A phenylalanine on a β-strand, with its backbone free to pair with another strand, marked the binding site on this target, a protease inhibitor I42 family protein from Desulfovibrionaceae. The binder was a 79-residue minibinder. All structures and changes in binding described here were computed, and none was measured at the bench.

Target sequence: MLFCNGCGMFGLGGPGDVVEQLGYGDKSARVTLEPGETLRLVVRDPGDGGYVFSGTVFDPKVLDLIKVYDEDPETAMLGDFGARHFIFRALRGGETDVVIKIERPGQTPEEYQRQPVTVE

Starting binder: MKRFKFKFENPDSPGEIGVTVHVNFDPNDPSSAMLTVEPDDPSDGPAVAYAASDLPEDITEDNLEEIAREYAERFRASQ

A model of the two together, with the target as the first chain:
Amino acid sequence: MLFCNGCGMFGLGGPGDVVEQLGYGDKSARVTLEPGETLRLVVRDPGDGGYVFSGTVFDPKVLDLIKVYDEDPETAMLGDFGARHFIFRALRGGETDVVIKIERPGQTPEEYQRQPVTVE
Amino acid sequence: MKRFKFKFENPDSPGEIGVTVHVNFDPNDPSSAMLTVEPDDPSDGPAVAYAASDLPEDITEDNLEEIAREYAERFRASQ
């Protein structure tokens, strides 16, 4: 077969695809990536309890964190404190959890969210 | 990007733990800053990353090593 579905010899779903995972609430299902794919993990701000984000834990052999940016809250929406976007690039086959930590200043950081990721 | 290497004694095991702190800081775009602590030996744990808003507001090109050392020590204390 010299082509597939009329698009010649090019593969389908190559590197650079973006997988979006909205975190908050239910336990996140495992996300599967191919090497070179991007994961955009969206984590809601922990709110008005005095908590702030306090580091993001991951296996750097499996994922590379390439960008983090904050989305401001919608000011007309009660209970919306914004979100943080974590842009990961899958590097090689393996498994890691991405653990988002939060803390109140002066207190021990605690796990806020855990996203299991498989790269294959 | 700047890299700073630190070594610490680990009270729970013989020898030293080595970490490399990667600091990405652009004075013309401070909001893009990111700091990552990565153990030199993967068996000493995963990496931990911090975004610009999690770093000290007084960060400059002149105090990057001081800040890197602080976060390396936080990594050590969390072990």

In the starting model, the binder's fourth strand ran alongside the target strand bearing that phenylalanine, F58. Binder A47 and A49 made backbone hydrogen bonds with target F58 and T56, respectively, while binder V48 and Y50 lay over target S54, G55 and V57. Beyond the strand, binder S53 and D54 engaged target R84. Each trial was built on the best design so far, called the reference, and compared with it.

Trial 1, V48->M + Y50->D + D54->E, scored far below the starting design. In the reference, V48 rested on target G55 and V57, Y50 covered target S54 and G55, and D54 formed a salt bridge with target R84. The variant could not be placed reliably on the target. Trading an aromatic ring for a charged residue poorly suited to strands may have hurt, but the three effects could not be separated.

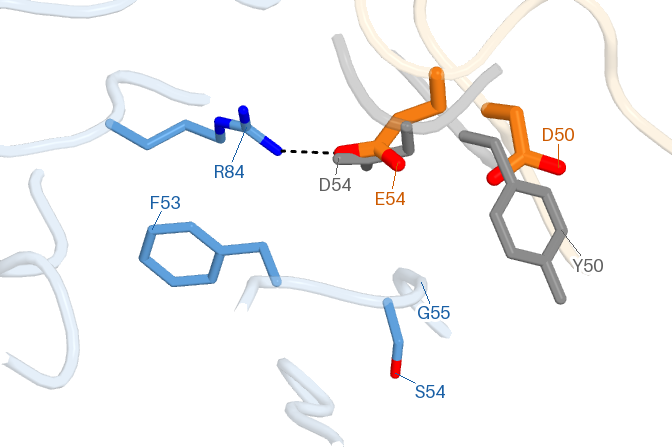
D54->E and Y50->D near target F53, S54, G55 and R84, with old side chains in gray, new ones in orange and target residues in blue. The close-ups each come from a single predicted structure, whose polar contacts are dashed; some don't hold up in repeat predictions, and the text doesn't count them.

Trial 2, M34->Y + P42->N + A47->F, was predicted to weaken binding greatly. M34 had leaned on target L65 and I66, P42 had grazed target K61, and A47 had sat against target F58 and P60. No dependable bound arrangement emerged. The two added rings might have crowded the interface, though no single substitution could be blamed.

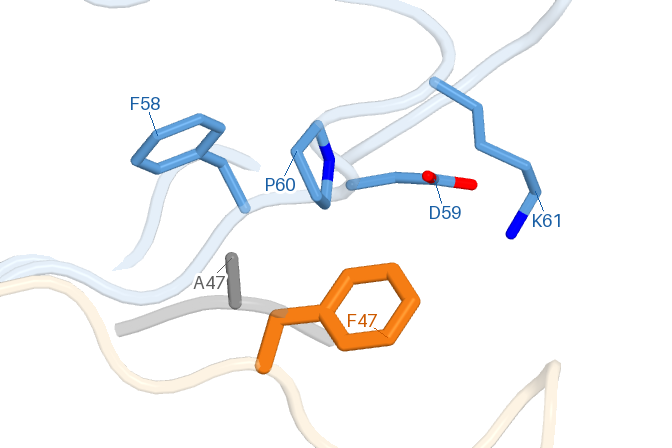
A47->F beside target F58, D59, P60 and K61.

In trial 3, M34->R scored far below the reference. On the binder's third strand, methionine had made nonpolar contact with target L65 and I66. Arginine still touched I66 and hydrogen-bonded to the backbone of both, while binder V48 lost contact with target G55. The new bonds apparently did not repay the cost of bringing a charge onto a hydrophobic patch.

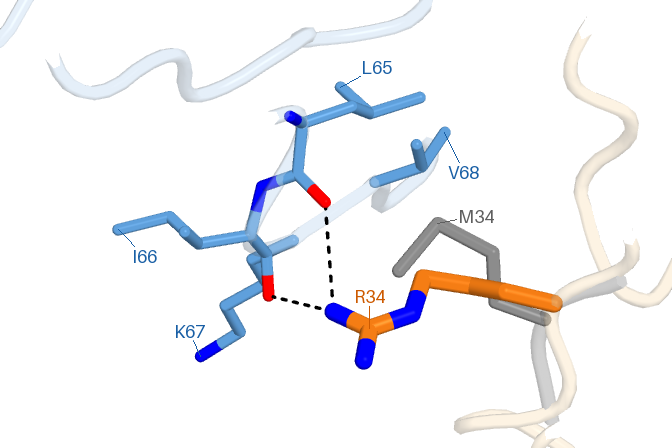
M34->R with target L65, I66, K67 and V68.

Trial 4 introduced D54->Q, which was predicted to weaken binding. This loop residue exchanged its salt bridge to target R84 for hydrogen bonds to the backbone of target F53 and S54, and it rested on S54. Along the strand, binder V48, A49 and Y50 lost their respective contacts with target V57, F58 and S54. The charge pair may therefore have helped keep the strand seated.

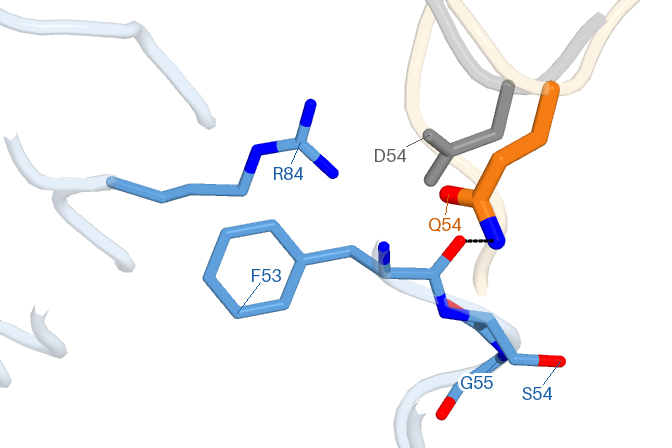
D54->Q among target F53, S54, G55 and R84.

Trial 5 took A47->F alone, and it scored far below the reference. Alanine had combined its backbone hydrogen bond with a fit against target F58 and P60, whereas the phenylalanine variant had no trustworthy placement. This substitution was thus enough to produce a loss like that of trial 2, plausibly because the ring needed more room than the paired strands allowed.

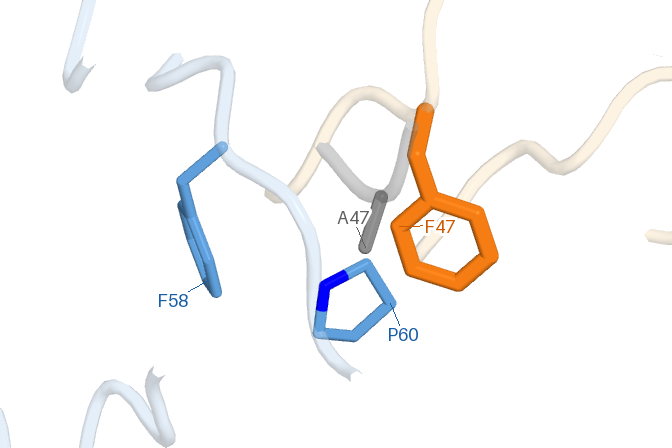
A47->F next to target F58 and P60.

In trial 6, S32->E was predicted to strengthen binding, and the variant became the reference. The loop serine had made no consistent contact with the target. Glutamate only brushed target K67, and binder S53 gained a hydrogen bond to target D70. Attraction to the lysine was a reasonable explanation, since opposite charges can interact without close packing.

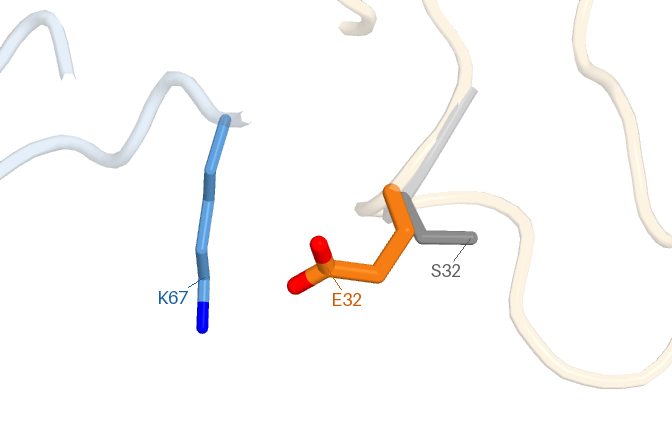
S32->E and target K67.

Trial 7, E32->S + P46->E + V48->I, scored far below the new reference. Restoring serine removed the light touch on target K67. P46 had by now been contacting target V57 and F58, but glutamate reached only V57. Isoleucine kept valine's contacts with target G55 and V57. Undoing the previous gain probably contributed, as may the reduced coverage of F58, but the share of each substitution was unresolved.

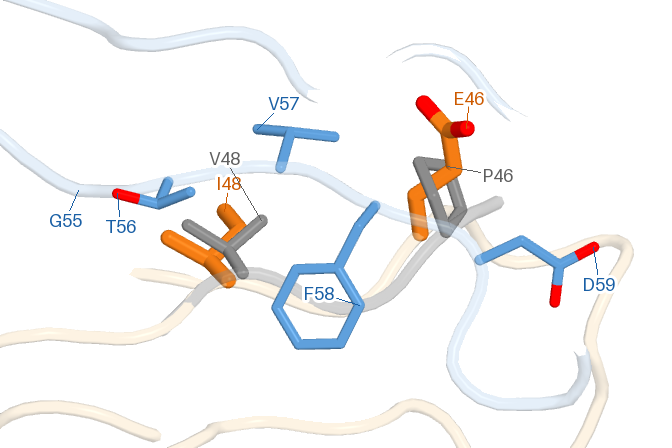
V48->I and P46->E along target G55, T56, V57, F58 and D59.

With E32->D, trial 8 scored about level with the reference, so E32 stayed. Aspartate formed a salt bridge with target K67, which glutamate had merely skimmed, while the hydrogen bond between binder S53 and target D70 disappeared. These changes may have offset each other, or negative charge may have mattered more here than exact geometry.

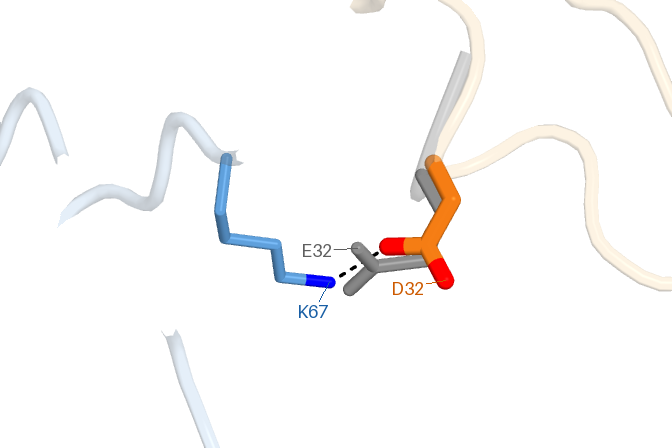
E32->D and target K67.

Trial 9, A47->L, was predicted to weaken binding sharply. Where alanine had nestled against target F58 and P60, leucine left the binder without a convincing position on the target. Although leucine is nonpolar like those residues, its extra bulk seemed to outweigh the chemical match.

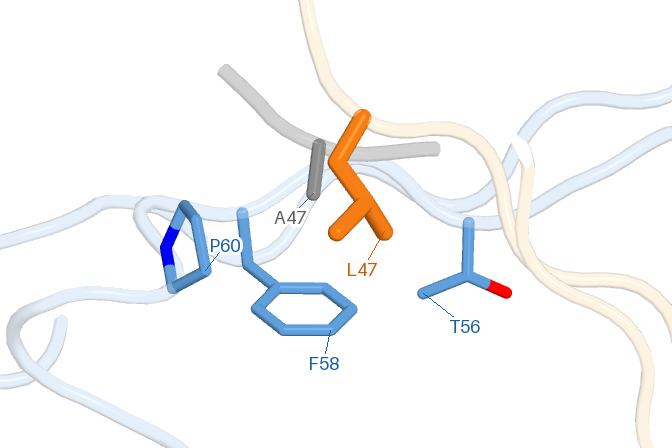
A47->L near target T56, F58 and P60.

In trial 10, A47->M scored far below the reference. The complex was too uncertain to show what became of alanine's backbone pairing and its contacts with target F58 and P60. Methionine is unbranched and can bend into awkward spaces, so the result suggested that flexibility could not make up for added length here.

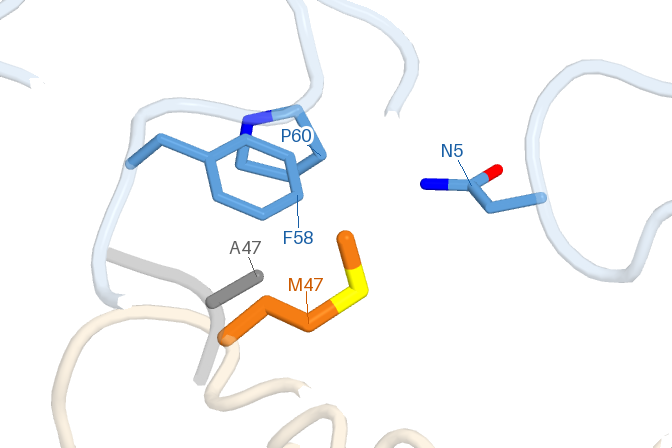
A47->M with target N5, F58 and P60.

Trial 11 made the substitution E32->I, which was predicted to weaken binding greatly. Glutamate's glancing contact with target K67 went, isoleucine found no lasting partner, and binder S53 lost its hydrogen bond to target D70. Set beside the serine and aspartate variants, this pointed to a preference for negative charge. A β-branched hydrophobic residue may also have suited the loop poorly.

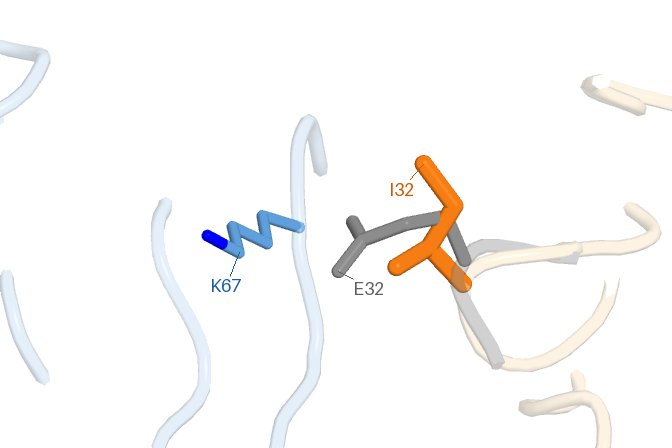
E32->I and target K67.

Trial 12, A47->N, scored far below the reference. Alanine's fit against target F58 and P60 gave way to another complex that could not be modelled with confidence. Aromatic, branched, flexible and polar replacements had now all lost ground. All were larger than alanine, which made limited space the simplest inference.

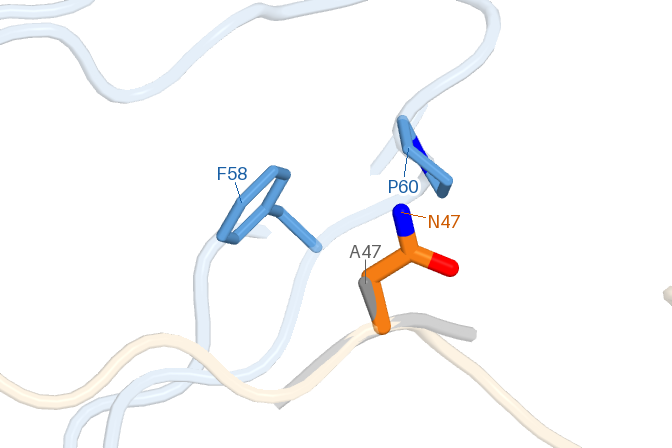
A47->N beside target F58 and P60, with the variant superimposed on the pose of the reference.

In trial 13, P46->L scored above the reference and was carried forward along with E32. At this loop position, just ahead of the fourth strand, proline had touched target V57 and F58. Leucine kept both contacts and extended to target D59. The longer nonpolar side chain probably covered more of the target, and removing the proline ring may also have eased the backbone into the strand.

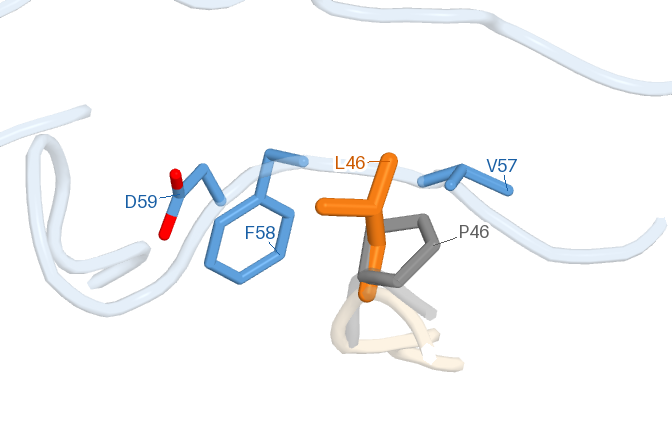
P46->L over target V57, F58 and D59.

Trial 14, A51->V, was predicted to weaken binding by a wide margin. Both residues lay against target V68 from the binder's fourth strand, so the contacts did not explain the loss. One possibility was that valine's added methyl groups strained an already close fit.

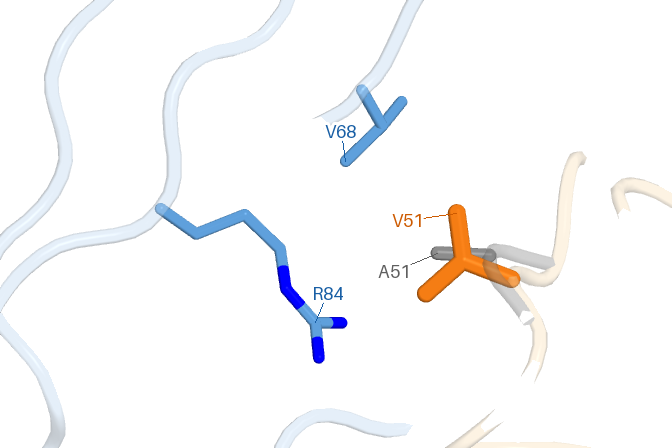
A51->V with target V68 and R84.

Trial 15 combined E38->W + L46->F + A47->L and scored far below the reference. Each new residue kept its predecessor's target partners: P60 for W38, V57 through D59 for F46, and F58 and P60 for L47, including the backbone hydrogen bond. Binder V48, however, lost contact with target V57. Trial 9 made L47 the likeliest cause, although leucine could be accommodated in this model and neither aromatic substitution was tested alone.

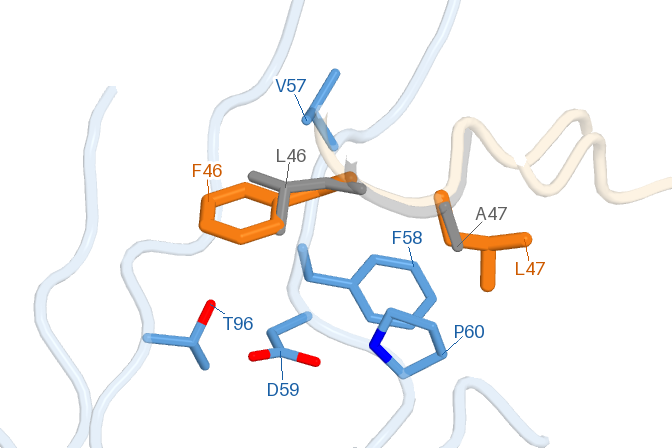
A47->L and L46->F near target V57, F58, D59, P60 and T96.

Trial 16, N24->D + F25->Y + M34->L, was predicted to strengthen binding, and all three substitutions were kept. M34 had touched only target L65 in the reference, whereas leucine spread across target L65, I66, K67 and V68. On the second strand, neither N24 nor F25 had held a target contact; D24 just reached target L65, and Y25 stayed clear. Binder R3 also gained a salt bridge with target D64, and binder D54 settled against target F53. Leucine's broader packing was a plausible contributor, but the gain could be credited only to the set.

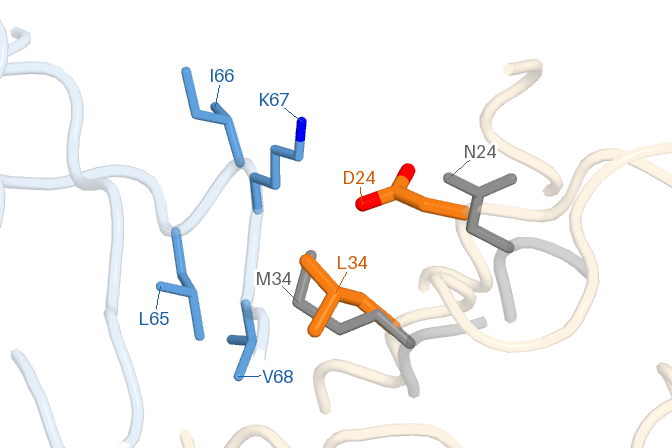
M34->L and N24->D beside target L65, I66, K67 and V68.

The best design overall came from trial 16. It carried N24->D + F25->Y + S32->E + M34->L + P46->L, had a confidently modelled interface, and scored far above the start.

Final binder: MKRFKFKFENPDSPGEIGVTVHVDYDPNDPSEALLTVEPDDPSDGLAVAYAASDLPEDITEDNLEEIAREYAERFRASQ

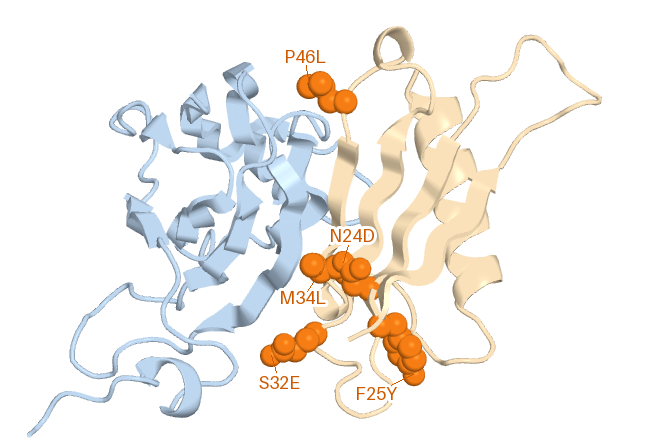
The whole final complex, with the target in pale blue, the binder in pale orange and side chains that differ from the start as orange spheres.

Against this target, the predictions favored a binder strand paired with target T56 and F58 through the backbones of A49 and A47, with V48 and Y50 covering the adjacent surface. They preferred alanine to every larger residue tried at binder position 47, facing target F58 and P60, and to valine at position 51, facing target V68. Larger nonpolar side chains fitted around that strand: leucine at binder position 46 over target V57 through D59 and, on less direct evidence, leucine at position 34 over target L65 through V68.

At the rim, the predictions favored complementary charges, with aspartate at binder position 54 for target R84 and either acidic residue at position 32 near target K67. The final model also paired binder R3 with target D64 and binder R74 with target E103, though neither position was varied. The changes to avoid, by these predictions, were added bulk at binder positions 47 and 51, arginine at 34, and loss of the negative charge at 32 or 54.